A nanobody against a bacterial YkoF domain

An arginine stands out from one helix at this site, offering hydrogen bonds to the backbone of a binder's loop. It belongs to the target, a bacterial protein containing a putative thiamin/hydroxymethyl pyrimidine-binding YkoF domain. Our binder is a nanobody, with three variable loops, CDR1 to CDR3. Every structure and binding effect described here is computed, and none is measured.

The target sequence: MLITAQFSIYPLKVENYGDYVYDTVRIVKSFGLDVTVGPTSSVTYGDSELIFKAFNEVMRQFEGKVHFVFVITLSNACPKP

The starting nanobody: QVQLVESGGGLVQAGGSLRLSCAASGFLSSDDIMWWYRQAPGKEREWVAAIILRDGDSWYADSVKGRFTISRDNAKNTVYLQMNSLKPEDTAVYYCNVVSFAHLGRDDTYWGQGTQVTVSA

Folding the sequences together gives this model.
Amino acid sequence: MLITAQFSIYPLKVENYGDYVYDTVRIVKSFGLDVTVGPTSSVTYGDSELIFKAFNEVMRQFEGKVHFVFVITLSNACPKP
Amino acid sequence: QVQLVESGGGLVQAGGSLRLSCAASGFLSSDDIMWWYRQAPGKEREWVAAIILRDGDSWYADSVKGRFTISRDNAKNTVYLQMNSLKPEDTAVYYCNVVSFAHLGRDDTYWGQGTQVTVSA
């Protein structure tokens, strides 16, 4: 189903947290998803199965490298951007 | 640095099959994502299929689902695109691409030179 996903990542106990934020967006884009980057969060729109695949890959690439909080808000009620 | 060389393109009749190969030289991380793109005359370049090197998880553009299969052989640093049931609209230059995650926070993307696929009616 088509959804809008707002997401932000909060790497913990690292000095280079901006690099993890950058790569989170880059991973999601690498799934063929357009990403609008905002000051505190990012937004993508697309098929929910592809979006969840992208979010799962973010977590898998950071597993064992950094602890994080990954905040995700999903809606099926938003118009396509 | 990663260098990519595509091969396996050619001329084939509609309904036929081709297998493209993309050989990588240099270091690939298991986190890297490899893509096939294509560009037909007069059209914008479009993605076709993608694969994650770590586990072979893959996904496809709607126009090729059920006809094309992406796969990898990590021991050979090679990704394949098996193209079945080819149509004249599949005629394009096919490009291999790597999105590298070996260096955190860097925009490391590498392209091959492409291989021509021509499908005759």
């Amino acid at each position: 189903m088509l959804i809008t996903a707002q997401f932000s990542i909060y790497p913990l106990k690292v000095e280079n947290y901006g690099d993890y934020v950058y790569d989170t967006v880059r991973i999601v884009k690498s799934f063929g998803l357009d990403v609008t980057v905002g000051p505190t969060s990012s937004v993508t729109y697309g098929d929910s199965e592809l979006i969840f695949k992208a979010f799962n890959e973010v977590m898998r690439q950071f597993e064992g490298k950094v602890h994080f909080v990954f905040v995700i808000t999903l809606s099926n009620a938003c118009p396509k951007p | 640095q990663v260098q990519l060389v595509e091969s396996g393109g050619g001329l084939v009749q509609a309904g036929g099959s081709l297998r493209l190969s993309c050989a990588a030289s240099g270091f690939l991380s298991s986190d890297d994502i490899m893509w096939w793109y294509r560009q037909a005359p007069g059209k914008e370049r479009e993605w076709v299929a993608a694969i994650i090197l770590r586990d072979g998880d893959s996904w496809y553009a709607d126009s090729v689902k059920g006809r094309f299969t992406i796969s990898r052989d990590n021991a050979k640093n090679t990704v394949y695109l098996q193209m079945n049931s080819l149509k004249p609209e599949d005629t394009a230059v096919y490009y291999c691409n790597v999105v590298s995650f070996a260096h955190l926070g860097r925009d490391d993307t590498y392209w091959g030179q492409g291989t021509q696929v021509t499908v005759s009616a």

Residues are numbered sequentially along each chain, not by an antibody convention. The arginine is the target's Arg26, and CDR3 lies along its helix. CDR2 faces a second helix bearing the target's Lys53, Glu57 and Arg60, while CDR1 reaches both. Mutations are always in the binder, and each variant is compared with the working design, the best one so far.

According to the prediction, Arg54Glu + Asp55Trp binds much worse than the starting design. The original CDR2 residues form salt bridges, Arg54 with the target's Glu57 and Asp55 with its Arg60. The variant cannot be placed reliably, so its contacts are unknown, but reversing one charge and removing the other plausibly spoils this pairing.

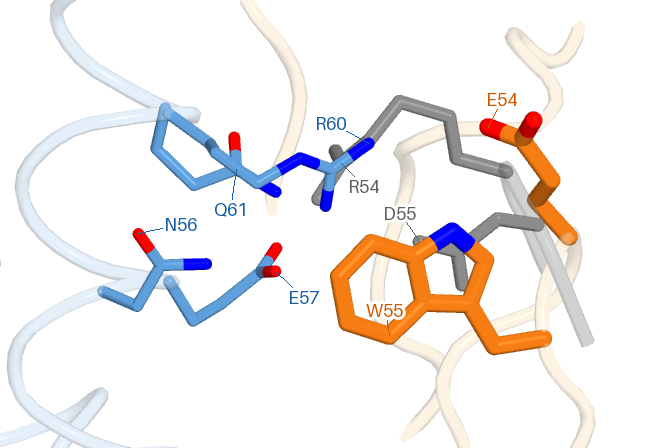
Arg54Glu + Asp55Trp near the target's Glu57 and Arg60, with old side chains in gray, new ones in orange and target residues in blue. Throughout, dashed lines are the polar contacts of just the one model drawn; the text follows the consensus of the predictions, so the two can differ.

With Asp31Leu + Phe101Asp in place, the binder is predicted to fall far below the working design. In CDR1, Asp31 touches the target's Gln61 and pairs with its Lys65. In CDR3, Phe101 rests against the target's Arg26, Ile27 and Gln61. No dependable pose emerges, perhaps because a small carboxylate is a poor substitute for a ring beside isoleucine.

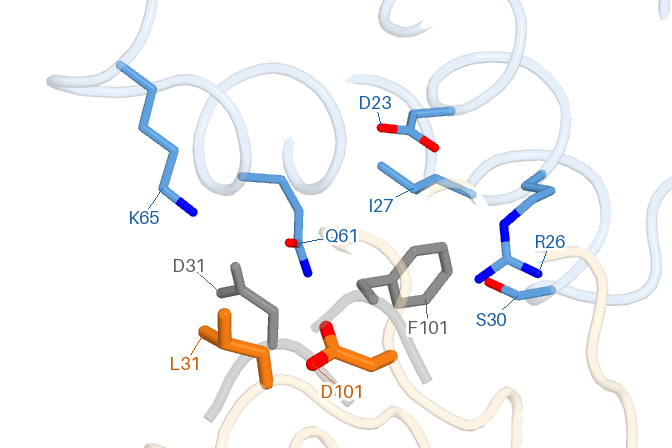
Asp31Leu + Phe101Asp with the target's Arg26, Ile27, Gln61 and Lys65.

Provided Asp57Leu + Phe101Leu is present, the modelled hold on the target loosens greatly. CDR2 gives up the charge that pairs with the target's Lys53, and position 101 stays hydrophobic but loses its flat ring. The placement is uncertain, and either change could be responsible.

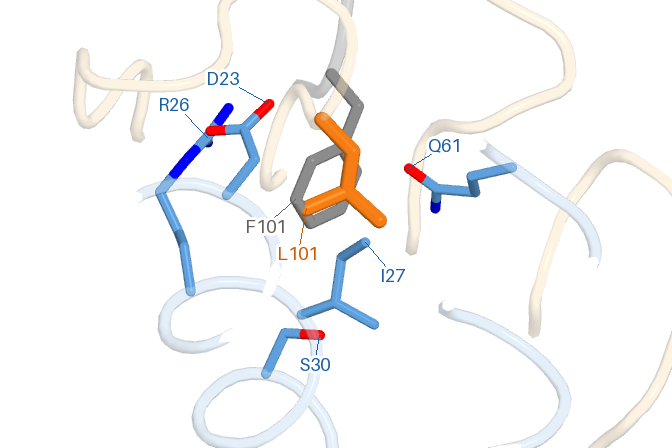
Phe101Leu, laid onto the earlier design's pose, by the target's Arg26 and Ile27.

If the binder is given His103Arg + Asp107Gly, it is predicted to bind worse. Both original CDR3 residues only graze the target's Arg26, with Asp107 also brushing its Tyr22. Such light contacts explain little, and the new pose is unclear. Added positive charge near an arginine, or a floppier loop, may be the cost.

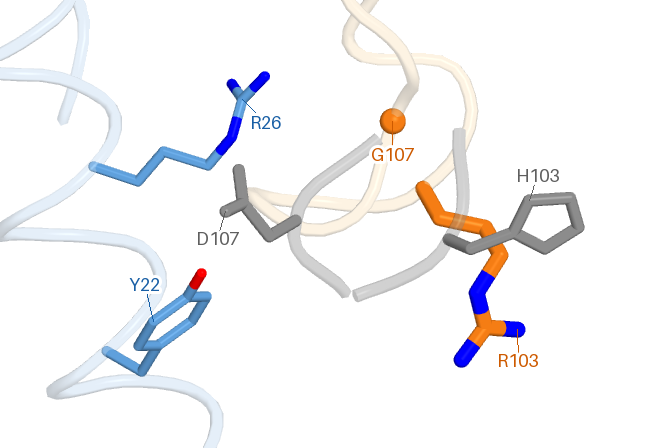
His103Arg + Asp107Gly beside the target's Tyr22 and Arg26.

The prediction has Trp35Gln + Asp55Leu binding less well than the working design. The binder's Trp35, in CDR1, covers the target's Ser30 and Phe31 and hydrogen-bonds to the Ser30 backbone. That ring goes along with the charge facing the target's Arg60, and without a trustworthy pose we cannot separate the effects.

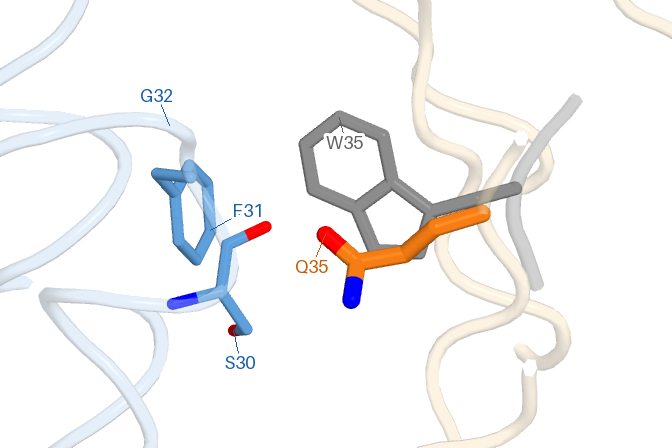
Trp35Gln near the target's Ser30, Phe31 and Gly32.

Carrying Asp31Tyr + Ser58Gly, the binder is expected to underperform by a wide margin. A bulky ring replaces the aspartate beside the target's Gln61 and Lys65, while CDR2 loses a serine that just reaches the target's Lys53. Crowding or extra flexibility could contribute, though the model settles on no clear arrangement.

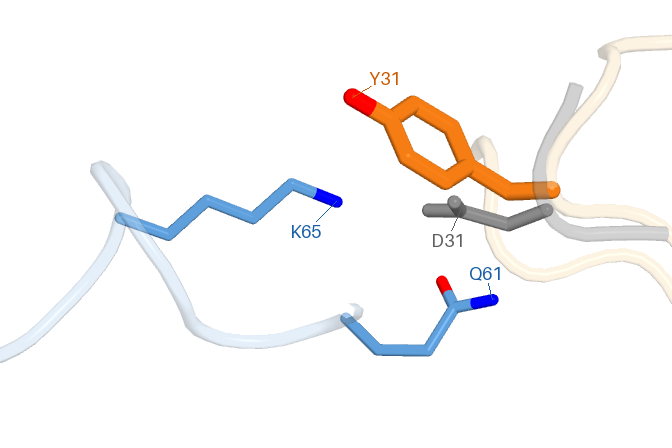
Asp31Tyr beside the target's Gln61 and Lys65.

With Asp31Asn + Trp35Val present, the predicted hold tightens. The binder's Asn31 keeps the packing and backbone hydrogen bond to the target's Gln61, giving up the salt bridge to Lys65 but also escaping the like charge of Glu57. Val35 still touches the target's Ser30. The framework's Trp47 now bonds to that serine's backbone and lies against the target's Phe31 and Gly32, while the binder's Ile33 leaves Phe31. One tryptophan seems to take over from another. Both mutations enter the working design, and neither can be credited alone.

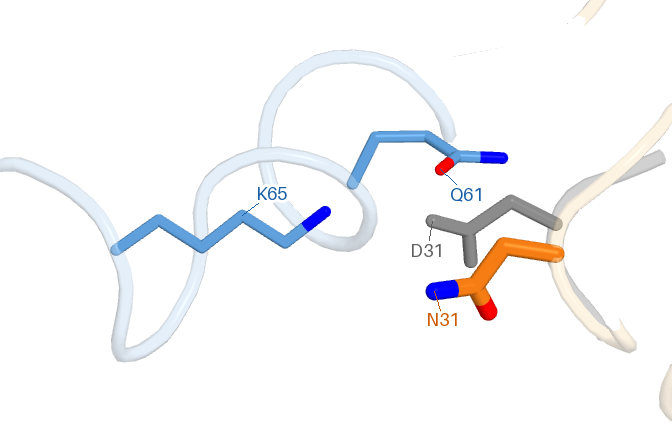
Asp31Asn beside the target's Gln61 and Lys65.

Given Leu104Lys + Gly105Gln, the binder is expected to bind about as well as before. In CDR3, Leu104 lies against the target's Asp19 and Tyr20, and the Gly105 backbone bonds to its Asp23. The replacements only skim the surface, but the binder's Val99 gains contact with the target's Ile27 and Ser30, which may compensate. The working design is unchanged.

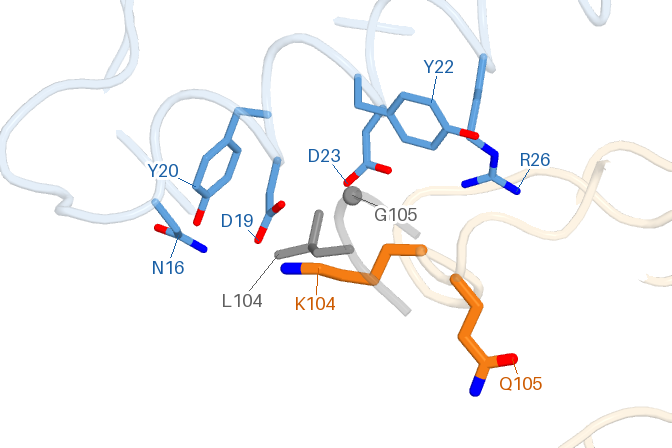
Leu104Lys + Gly105Gln by the target's Asp19, Tyr20, Asp23 and Arg26.

Val35Phe + Leu104His is computed to bind far worse. Rings replace the valine touching the target's Ser30 and the leucine against its Asp19 and Tyr20. There is no credible pose to inspect. Phenylalanine might disturb the new seat of the binder's Trp47, although the starting design accommodates an even larger ring at 35.

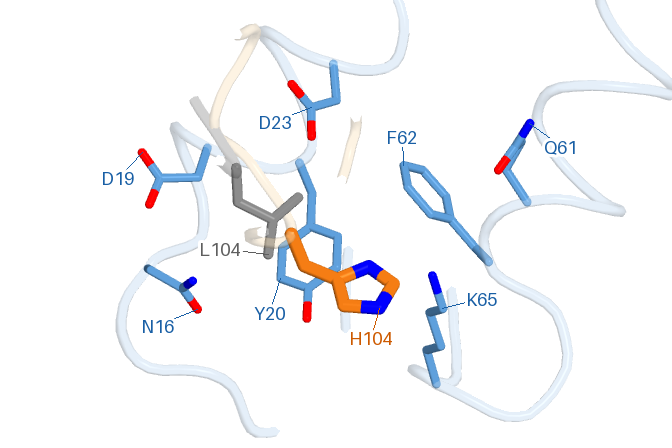
Leu104His, laid onto the earlier design's pose, near the target's Asp19 and Tyr20.

With Ile33Glu + Asp57Ser in place, the binder trails the working design badly in the prediction. A charge replaces the CDR1 isoleucine resting on the target's Ser30, and the salt bridge partner for its Lys53 disappears. The pose is unresolved, but burying glutamate near the target's Ile27 and Phe31 would probably be costly.

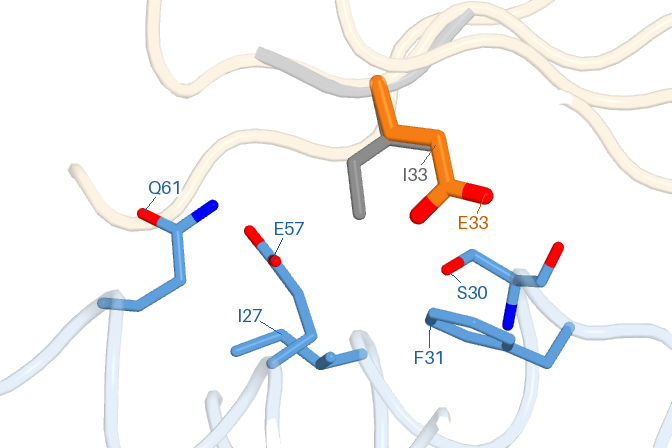
Ile33Glu, laid onto the earlier design's pose, among the target's Ile27, Ser30 and Phe31.

Once Ile33Gln + Arg54Asn is introduced, the computed grip weakens sharply. Position 33 again turns polar beside the target's Ser30, and asparagine cannot reproduce the salt bridge from Arg54 to the target's Glu57. Both losses are plausible causes, as the binder finds no well-defined position.

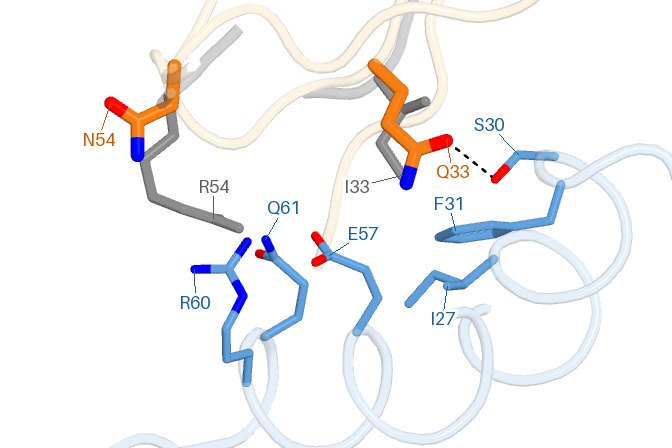
Ile33Gln + Arg54Asn with the target's Ser30, Glu57 and Arg60.

If it receives Ile52Gly + Phe101Tyr, the binder is expected to bind much worse. Glycine removes the CDR2 side chain leaning on the target's Glu57, and tyrosine adds a hydroxyl to the ring beside its Ile27 and Gln61. A cavity or an unsatisfied hydroxyl could explain this, but the geometry is too doubtful to say.

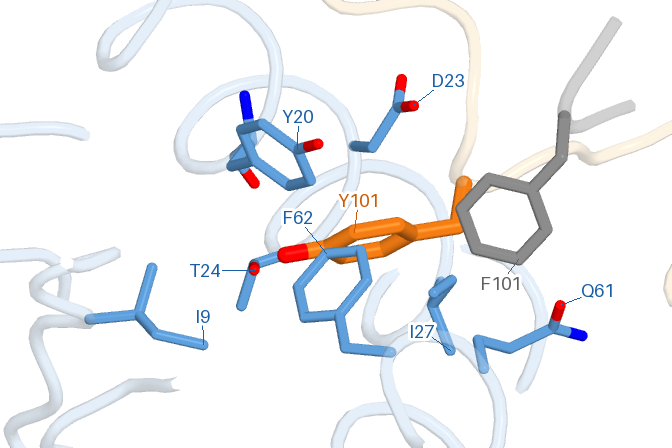
Phe101Tyr, laid onto the earlier design's pose, near the target's Tyr20, Ile27 and Gln61.

According to the prediction, Ile52Val + Val99His binds better than the working design. Valine, though shorter, preserves the contact with the target's Glu57. In CDR3, Val99 touches the target's Arg26, whereas histidine meets its Ser30. The binder also gains a salt bridge from Asp55 to the target's Arg60 and a backbone bond from Asp108 to its Arg26, so the benefit may be indirect. Both mutations are carried forward.

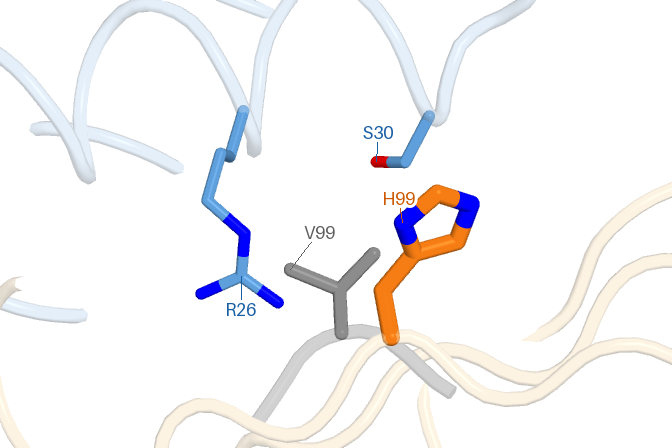
Val99His beside the target's Arg26 and Ser30.

With Phe101His + Leu104Phe, the binder is modelled to perform far worse. His101 hydrogen-bonds to the target's Arg26 and Gln61 and still touches Ile27, while Phe104 meets the same Asp19, Tyr20 and Asp23 as leucine. However, the binder's Val52, Gly105 and Asp107 lose their contacts with the target's Glu57, Asp23 and Tyr22, respectively. New hydrogen bonds apparently do not repay a poorer overall fit.

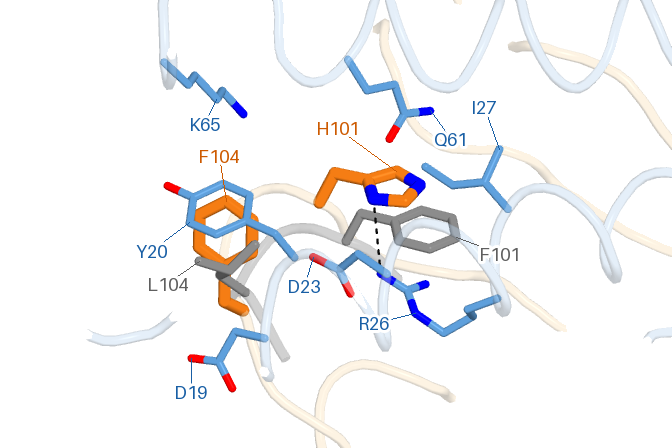
Phe101His + Leu104Phe with the target's Tyr20, Asp23, Arg26 and Gln61.

Provided Ala50Asn + His99Val is present, the predicted hold grows stronger. In CDR2, alanine scarcely reaches the target's Ser30, but asparagine hydrogen-bonds to its backbone. The restored Val99 only grazes the target's Arg26 and Ser30, and the binder's Trp59 leaves the target's Phe31. The new bond is an attractive explanation, though it is not tested alone. This becomes the working design.

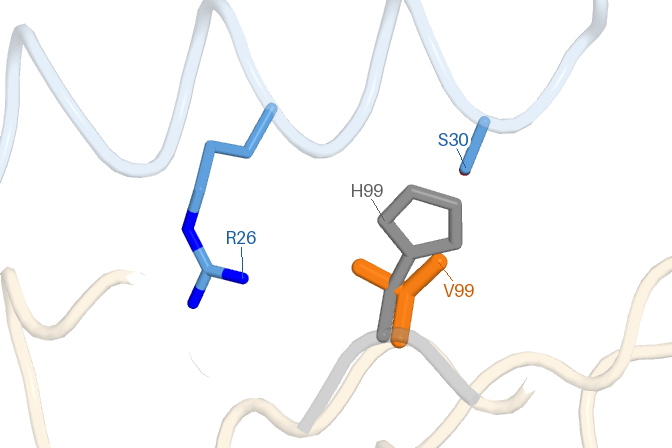
His99Val beside the target's Arg26 and Ser30.

Given Ser100Lys + Gly105Thr, the binder is predicted to bind less well. The CDR3 backbone at 100 still bonds to the target's Arg26, but Thr105 makes no lasting contact, losing glycine's bond to the target's Asp23. The binder's Leu104 also leaves the target's Asp19 and Tyr20, and Phe101 leaves Arg26. Despite added contacts from its Val35 and Val99, the loop seems less well seated.

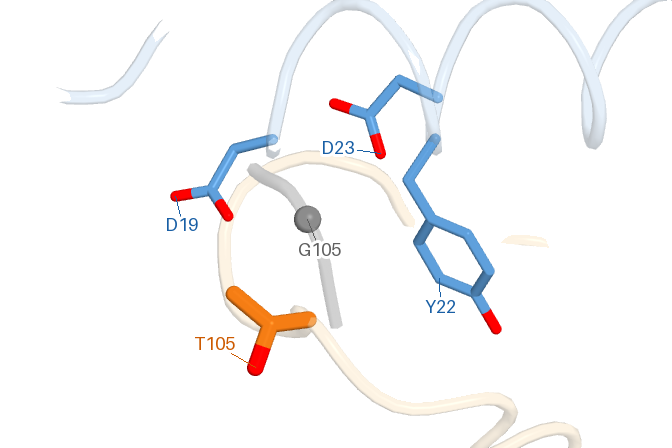
Gly105Thr near the target's Asp19, Tyr22 and Asp23.

The computation puts Asn50Arg + Phe101Trp far below the working design. Larger side chains replace the asparagine bonded to the target's Ser30 and the phenylalanine set among its Asp23, Arg26, Ile27 and Gln61. Crowding is a reasonable guess, with no secure pose to confirm it.

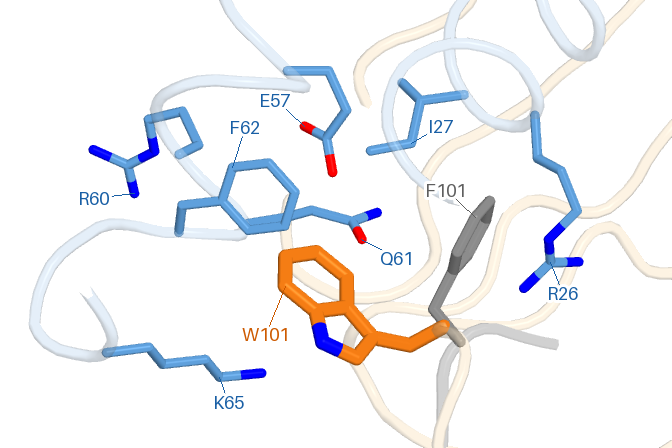
Phe101Trp, laid onto the earlier design's pose, among the target's Arg26, Ile27 and Gln61.

The best design overall therefore carries Asp31Asn + Trp35Val + Ala50Asn + Ile52Val. It is predicted to bind far better than the start, with a confidently modelled interface.

Its sequence: QVQLVESGGGLVQAGGSLRLSCAASGFLSSNDIMVWYRQAPGKEREWVANIVLRDGDSWYADSVKGRFTISRDNAKNTVYLQMNSLKPEDTAVYYCNVVSFAHLGRDDTYWGQGTQVTVSA

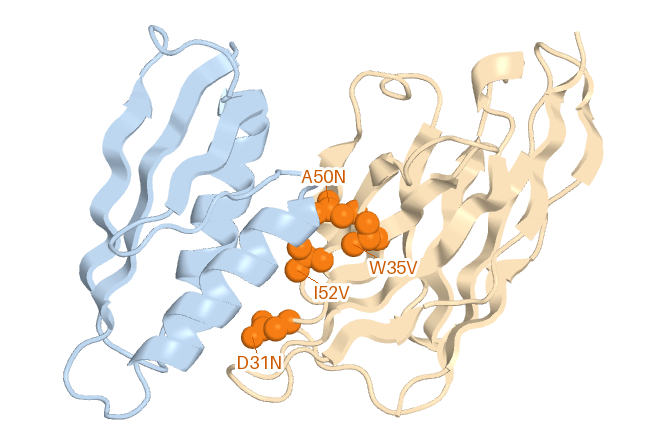
The whole final complex, with the target pale blue, the binder pale orange and side chains that differ from the start as orange spheres.

What does this target want? The predictions favor phenylalanine at binder position 101, against the target's Arg26, Ile27 and Gln61. Every variant replacing it fares far worse, although each also carries another mutation. They favor a CDR3 backbone that bonds to the target's Arg26 through positions 100 and 106 and to its Asp23 through Gly105, with Leu104 against the target's Tyr20, though 104 and 105 allow some variation.

Around the target's Ser30, they favor hydrophobic Ile33, a small Val35, and hydrogen bonds from the binder's Trp47 and Asn50. Along the other helix, they favor neutral Asn31 at the target's Gln61, Val52 and positive Arg54 at its Glu57, and the binder's Asp57 and Trp59 at its Lys53. They argue against stripping CDR2 of its charges, making 33 polar, or adding bulk at 31 and 50, with the caution that all these lessons come from paired mutations.